Interviewer: The site on our target, a DUF2635 domain-containing protein from Jeongeupia, mixes arginines and histidines with a few nonpolar side chains. How does a binder grip a surface so much of which is comfortable in water? We start from a nanobody.

Target: MNKTTTKPAARGNRILVRPKPGRRVLDPETGQALPPDGAWVAARHQGHWLRRYRAGSVDFPVPAEPVTDTTKEDAA

Starting binder: QVQLQESGGGLVQAGGSLRLSCAASGSFSSIDLMGWYRQAPGKQRELVAAIESDGVTTYANSVKGRFTISRDNAANTVYLQMNSLKPEDTAVYYCNVLVEDYDGNDYSYWGQGTQVTVSS

This is the structural model for those sequences.
């Protein structure tokens, strides 16, 4: 639910990214705002999303089960 | 508010070169992404090239090896060097910037467009 990690979850060529509450964060691939619950965005922009994470604009939520790989819960 | 000043378009023969410039001014916290899109008559707008504040670039496949994007962060200016131009590069080119404003939100701004025409 509200668990987050320092590494984005991956599902194929996509990664899961969520804007911090009350922030409007645009997806460079589509030009549209990320939904509040997050979105699976193109992994080719992972460098962009890691920079936005370090800047405090987004977080990397842990997706609900099941996922394509083994995901372990981390304390933030 | 952000203003974009585009320049550098025009008419050129196939095989020629043009350099586009776009300077951003106004009130903003930071410019995260700068880039160029183009639209030819009867076609949808397409990404040409984009460059992030840390220098990471993205290019459309149709322009790789011919076009080079760069930015001068101190001048808030993005450049597109277009070499080996082909008639199919003919389009209106639009500067686009993604800005994080002082309220922490992203905003996208577009230039008015500059015509590039490549004659055979």
């Amino acid at each position: 639910m509200n668990k987050t990690t320092t590494k984005p979850a991956a599902r194929g060529n996509r990664i899961l990214v969520r804007p911090k509450p009350g922030r409007r964060v645009l997806d460079p691939e589509t030009g549209q705002a990320l939904p509040p619950d997050g979105a699976w965005v193109a992994a080719r922009h992972q460098g962009h999303w890691l920079r936005r994470y370090r800047a405090g604009s987004v977080d990397f939520p842990v997706p609900a089960e099941p996922v394509t790989d083994t995901t372990k819960e981390d304390a933030a | 508010q952000v203003q974009l000043q585009e320049s550098g378009g025009g008419l050129v023969q196939a095989g020629g070169s043009l350099r586009l410039s776009c300077a951003a001014s106004g009130s903003f916290s930071s410019i995260d992404l700068m880039g160029w899109y183009r639209q030819a008559p009867g076609k949808q707008r397409e990404l040409v090239a984009a460059i992030e504040s840390d220098g990471v670039t993205t290019y459309a496949n149709s322009v790789k090896g011919r076009f080079t994007i760069s930015r001068d962060n101190a001048a808030n200016t993005v450049y597109l060097q277009m070499n080996s131009l082909k008639p199919e590069d003919t389009a209106v080119y639009y500067c686009n910037v993604l800005v994080e404003d002082y309220d922490g939100n992203d905003y996208s701004y577009w230039g008015q467009g500059t015509q590039v025409t490549v004659s055979s």

Designer: It has to compensate for the water it displaces. All the structures and binding outcomes here are computed predictions, not measurements. Numbering is sequential along each chain, with no antibody scheme. Substitutions are always in the binder, whose binding loops are CDR1, CDR2 and CDR3.

Interviewer: Take E52R+T58S+D106Y, two substitutions in CDR2 and one in CDR3. Is predicted binding stronger or weaker?

Designer: The starting binder has no reliable placement on the target, so its contacts are unknown. The prediction is weaker, and the variant's placement is uncertain too. Losing two acids and adding an arginine may suit a positive surface poorly. The start remains the running best.

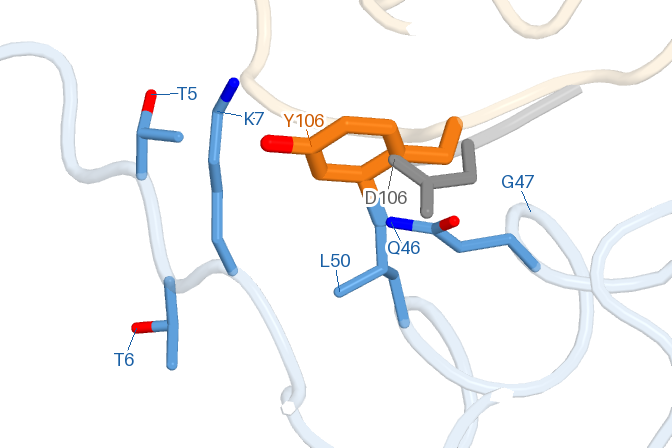
D106Y near target K7, Q46 and L50, with the old binder laid onto the new pose, the old side chain gray, the new one orange and target residues blue. Here and below, any dashes link polar atoms that lie close in one sampled model; some don't hold up in repeat predictions, and the text doesn't count them.

Interviewer: Does D32Y+D54N+D106E, with one substitution in each loop, favour binding or disfavour it?

Designer: It disfavours it in the model, again without a dependable pose. Two negative charges disappear and a third reaches farther out, but I can't separate their effects.

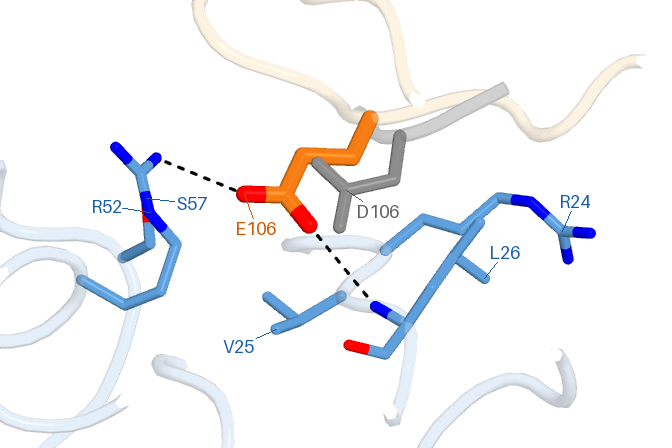
D106E beside target R24, V25, L26 and R52.

Interviewer: I only have budget for improvements. Does E100W+G104E+D106E, all in CDR3, qualify?

Designer: It doesn't; predicted binding goes down. All three side chains grow, which might strain the loop, though there are no trustworthy contacts to check.

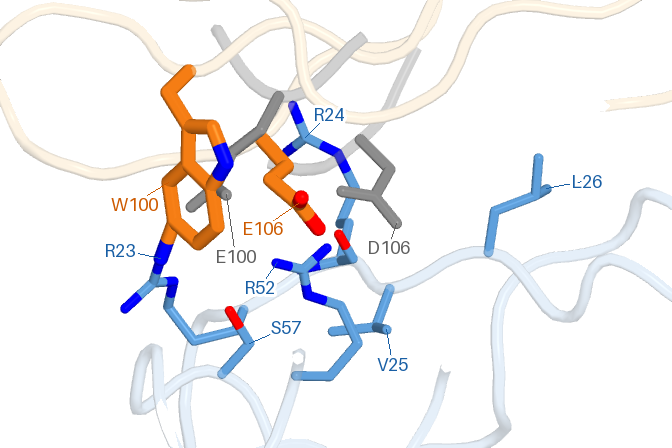
D106E and E100W with target R23, R24, L26 and R52.

Interviewer: Say we put D32E+Y107M+S108N into CDR1 and CDR3. Gain, loss, or no real change?

Designer: No real change is predicted, and the pose stays unresolved. Position 32 keeps its charge while 107 loses its aromatic ring, and the effects could be small or could cancel. We keep the start.

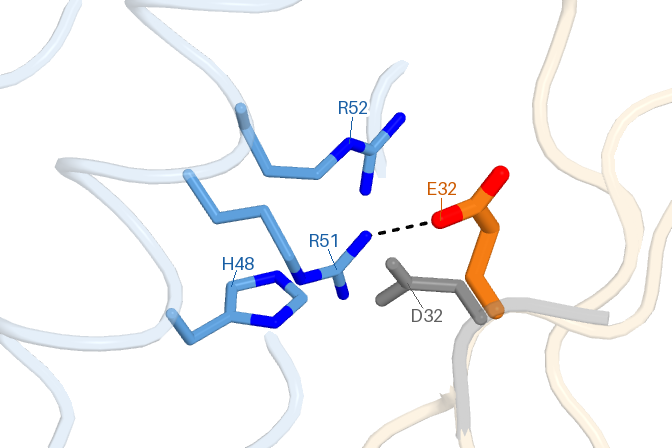
D32E near target H48, R51 and R52.

Interviewer: Is G104T alone worth pursuing?

Designer: No, it is expected to bind worse. I have no settled pose, but glycine allows backbone shapes that branched threonine resists, and CDR3 may need one.

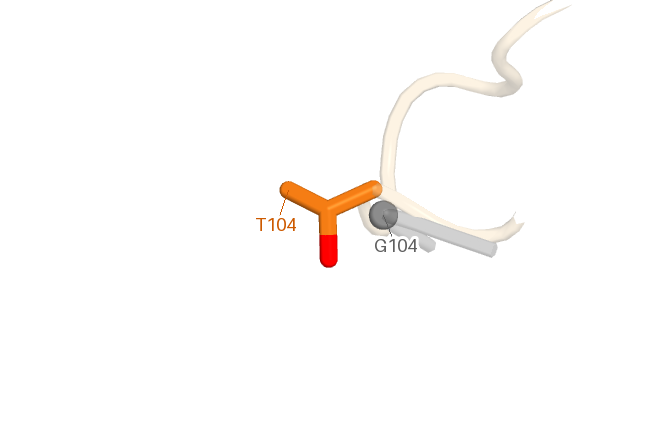
G104T, with the old binder laid onto the new pose and no target residue close enough to draw.

Interviewer: And G104Q, with a longer, more flexible side chain: stronger or weaker?

Designer: Weaker, by prediction, with placement still unclear. Two differently shaped replacements both cost something, which points toward the loss of glycine itself.

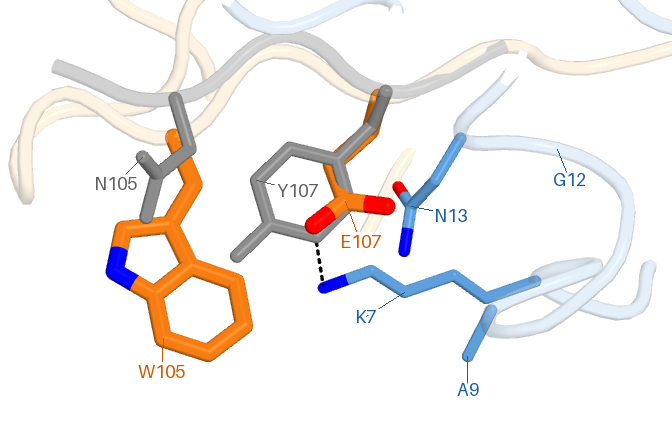
N105W and Y107E near target K7, A9, G12 and N13, with the old binder laid onto the new pose.

Interviewer: I took G104Q out of turn; the step after G104T is N105W+Y107E in CDR3, together with E52T in CDR2. Does E52T+N105W+Y107E make binding stronger or weaker?

Designer: Weaker than the start, in the model. An acid leaves CDR2, while CDR3 gains an acid and trades one aromatic ring for another nearby. Without a credible pose, contacts can't explain the result.

Interviewer: Back in sequence, then, does G104Q favour binding or disfavour it against that same running best?

Designer: It is predicted to disfavour it, so the starting sequence carries on unchanged.

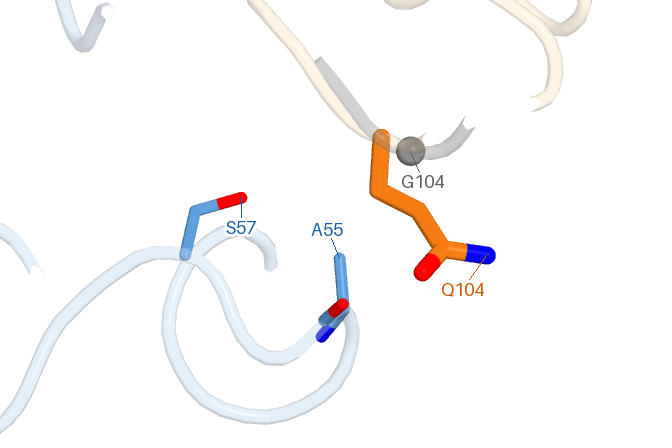
G104Q near target A55 and S57, with the old binder laid onto the new pose.

Interviewer: Does D32P+S53A+E100D, spanning all three loops, earn a place in my budget?

Designer: It doesn't; computed binding drops. Proline restricts the backbone, alanine removes a hydroxyl and aspartate shortens an acid's reach. The pose is too uncertain to say which matters.

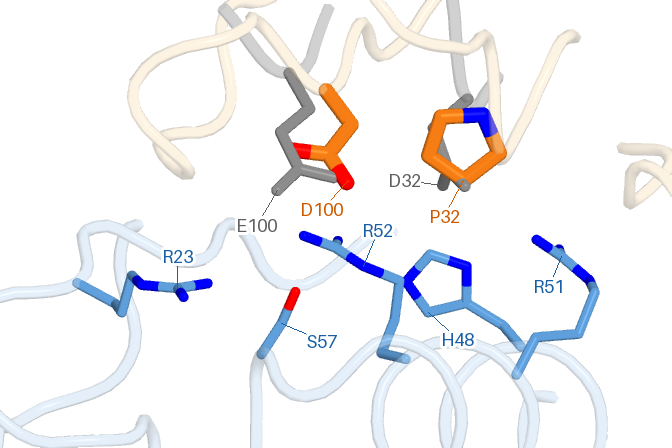
D32P and E100D with target R23, H48, R51 and R52.

Interviewer: Suppose CDR3 carries N105D+Y107L+S108V. Gain, loss, or no real change?

Designer: A predicted loss. An extra acid and two aliphatic side chains leave the placement unresolved, and the cause with it.

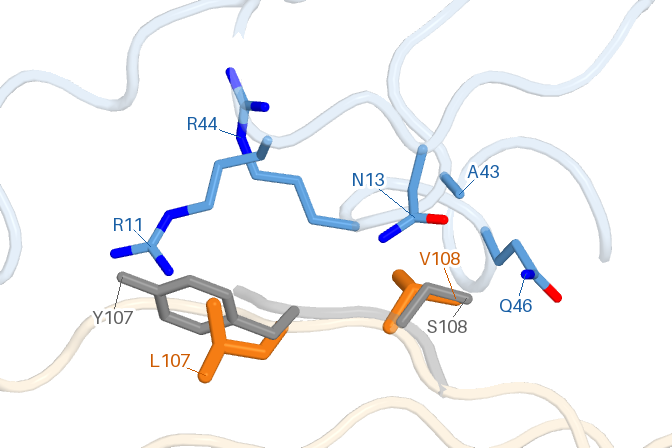
S108V and Y107L near target R11, R44 and Q46, with the old binder laid onto the new pose.

Interviewer: Is D32V, in CDR1, worth pursuing?

Designer: Yes, it is predicted to bind far better, and it becomes the running best. The binder now has a well-defined pose, with V32 resting against target R52. An acid might seem the natural partner, but arginine also offers a hydrocarbon stem. Compact valine may fit there without the cost of stripping water from a charge.

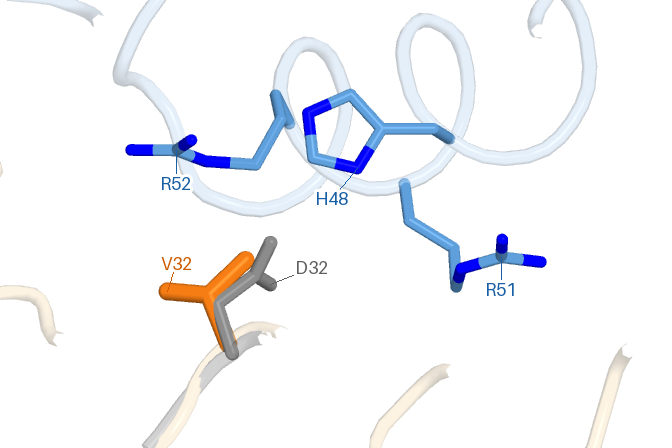
D32V beside target H48, R51 and R52.

Interviewer: With V32 carried forward, is G104E stronger or weaker?

Designer: G104 only grazes target R23 and R24. Predicted binding is far weaker, and the defined pose is lost. Nearby arginines don't rescue the acid, which fits a loop that needs glycine's flexibility or small size.

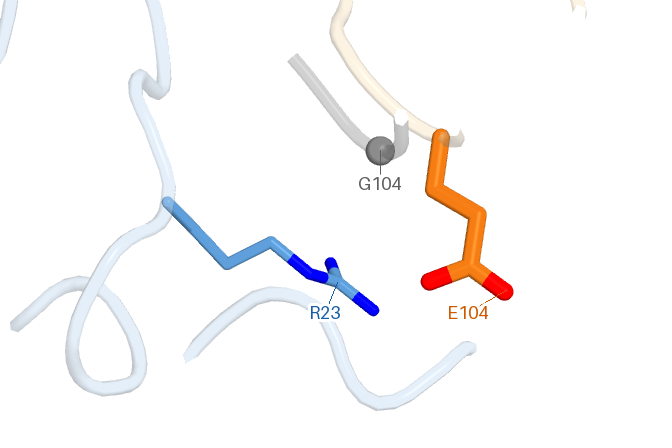
G104E near target R23, with the variant laid onto the earlier design's pose.

Interviewer: Does E52I+T58E+S108Y favour binding or disfavour it?

Designer: E52 lies against target H48 and R51, hydrogen-bonding to the first and forming a salt bridge with the second. T58 rests on target R44 and H45, and S108 brushes target L26. The model disfavours the change. I52 meets target P28, H45 and H48, E58 pairs with target R44, and Y108 covers target L26 and G31. But the pose shifts, and binder Y37 loses its hydrogen bond to the target P28 backbone. The new contacts may not repay the polar ones lost.

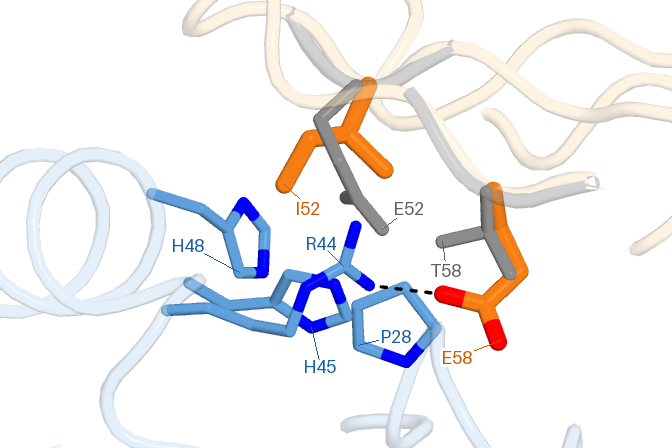
E52I and T58E with target P28, R44, H45 and H48, the old binder laid onto the new pose.

Interviewer: Would V32L+E52I+V56P qualify as an improvement?

Designer: V32 sits on target R52, E52 holds target H48 and R51, and V56 in CDR2 skims that same R51. It wouldn't; predicted binding falls sharply, and no reliable pose remains. Leucine's bulk, the missing acid or proline's rigidity could each contribute.

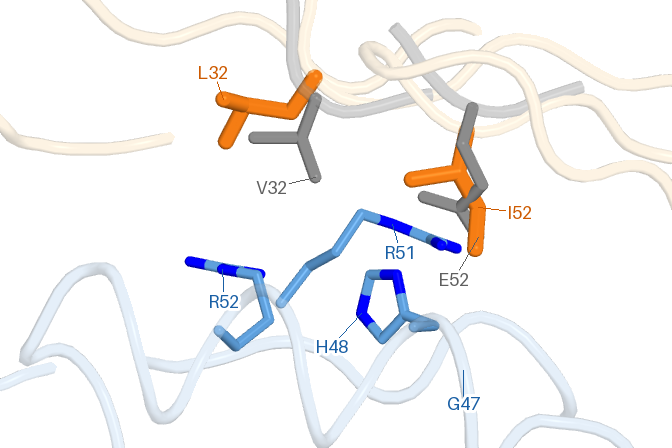
E52I and V32L near target H48, R51 and R52, with the variant laid onto the earlier design's pose.

Interviewer: Say we introduce V32D+T58I+N105D. Gain, loss, or no real change?

Designer: V32 contacts target R52, T58 contacts target R44 and H45, and N105 lies along target R24, hydrogen-bonding to its backbone. A large loss is predicted, and the pose becomes uncertain. Restoring aspartate at 32 is the likeliest cause, given what D32V does alone, though this step doesn't isolate it.

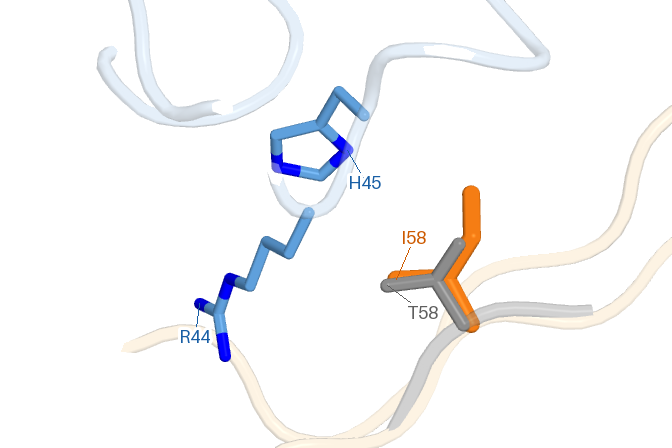
T58I near target R44 and H45, with the variant laid onto the earlier design's pose.

Interviewer: Is V56I+T58I+N105D worth following up?

Designer: V56 skims target R51, and T58 and N105 start as just described. No, modelled binding is far worse. All three replacements keep those contacts, but the pose shifts and binder E100 loses its salt bridge to target R23. The damage may therefore be indirect.

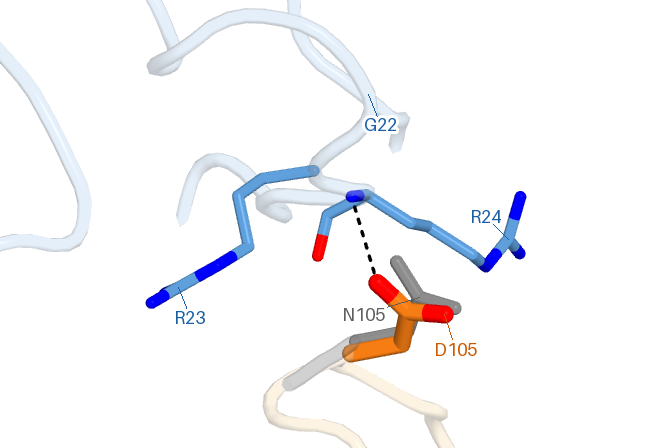
N105D beside target G22, R23 and R24.

Interviewer: Pick the word for V32I+L33I+Y59L: stronger or weaker?

Designer: In CDR1, V32 touches target R52 and L33 touches target P28, while Y59 in CDR2 just reaches target R44. Weaker, the prediction says. I32 keeps its contact, I33 adds target H48, and L59 has no steady partner. Binder E52 loses its hydrogen bond to target H48, and E100 its bridge to target R23, so modest changes in shape may disturb polar pairs elsewhere.

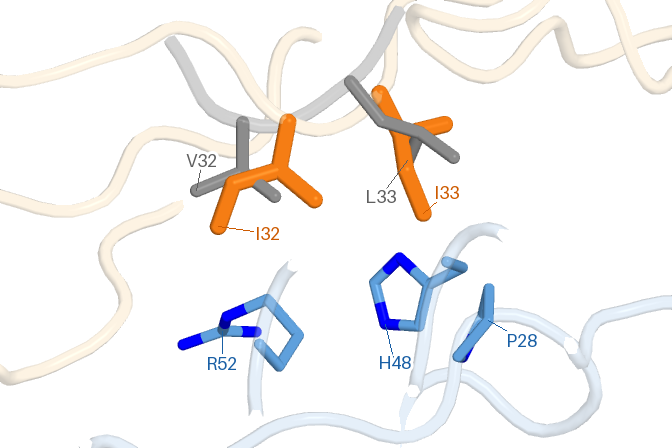
V32I and L33I with target P28, H48 and R52.

Interviewer: Does N105D by itself favour binding or disfavour it?

Designer: N105 lies against target R24 and bonds to its backbone. The substitution is predicted to disfavour binding. D105 keeps both interactions, binder D106 gains contact with target R24, and T58 loses contact with target R44, which doesn't clearly explain the drop. It is smaller than with V56I+T58I+N105D, suggesting those isoleucines together add a cost.

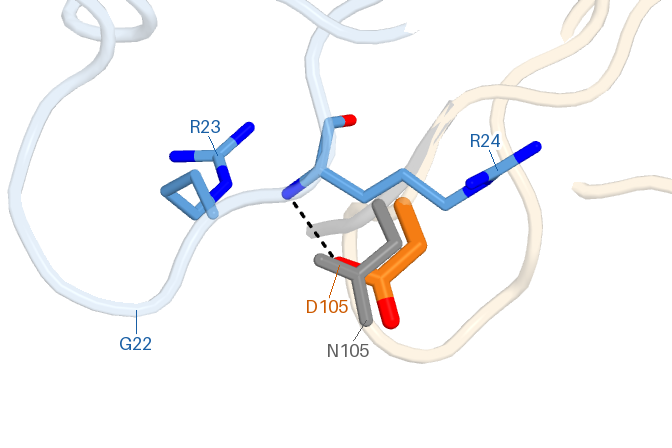
N105D with target G22, R23 and R24.

Interviewer: Does L33R+V56I+Y107S merit my budget?

Designer: L33 rests on target P28, V56 grazes target R51, and Y107 leans on target R24. It does; predicted binding rises, and all three join the running best. R33 keeps target P28, adds H48 and hydrogen-bonds to H45. I56 lightly touches target G47, as S107 does target R24 and L26. Target R51 loses its bridge to binder E52 but gains a hydrogen bond from S53. Arginine's long stem and polar tip may suit this patch, though the credit belongs to the trio.

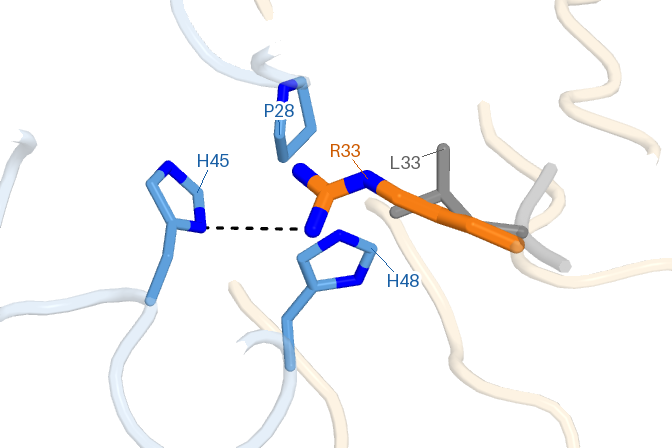
L33R beside target P28, H45 and H48.

Interviewer: Say we add E52T+D103K+N105D. Gain, loss, or no real change?

Designer: E52 touches and hydrogen-bonds to target H48, D103 in CDR3 brushes target R23, and N105 holds target R24. It is a predicted gain, and all three are kept. T52 only skims target P28 and H45. K103 bonds through its backbone to target R23, while D105 forms a salt bridge with that arginine and keeps the bond to target R24's backbone.

The pose shifts too. V32 moves from target R52 to H48, R33 trades its bond to target H45 for the P28 backbone, and binder D54 pairs with target R51. N105D alone is unfavourable in the earlier background, so its charge may need this new arrangement.

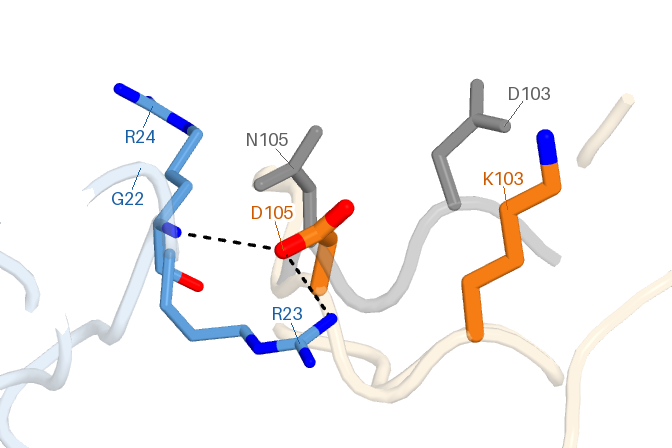
N105D and D103K beside target G22, R23 and R24.

Interviewer: Which design is best overall?

Designer: The one carrying D32V+L33R+E52T+V56I+D103K+N105D+Y107S. It is predicted to bind far better than the start, with a confidently modelled interface.

Final binder: QVQLQESGGGLVQAGGSLRLSCAASGSFSSIVRMGWYRQAPGKQRELVAAITSDGITTYANSVKGRFTISRDNAANTVYLQMNSLKPEDTAVYYCNVLVEDYKGDDSSYWGQGTQVTVSS

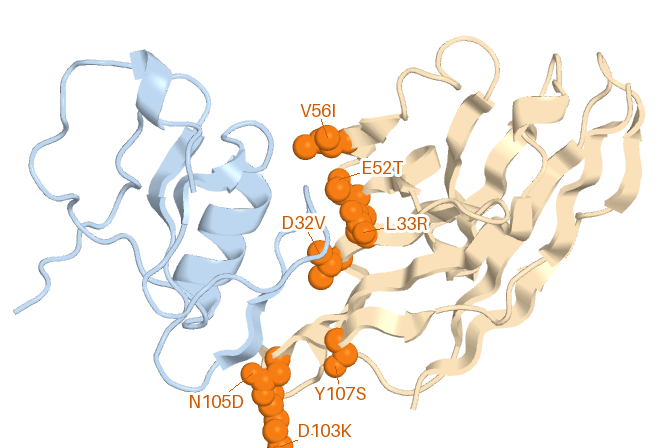
The whole final complex, with the target pale blue, the binder pale orange and side chains that differ from the start as orange spheres.

Interviewer: What does this target want from a binder?

Designer: The predictions favour compact nonpolar contact alongside well-placed acids. Valine at 32, against target H48, has the clearest individual support. Beside it, the long R33 reaches target P28. In CDR2, D54 pairs with target R51, nonpolar I56 rests on target R44 and H45, and T58 and the T57 backbone hydrogen-bond to that R44.

In CDR3, L98 covers target L26, D105 pairs with target R23, and E100 and D106 pair with target R52. D105 and D106 also hydrogen-bond along the backbone of the target strand from R24 to L26. Glycine is favoured at 104, where its backbone bonds to target R52.

The predictions argue against an acid at 32, a side chain at 104, and extra nonpolar contact bought at the expense of existing polar pairs. Even among so many arginines, a negative charge seems to help only where the pose gives it a partner.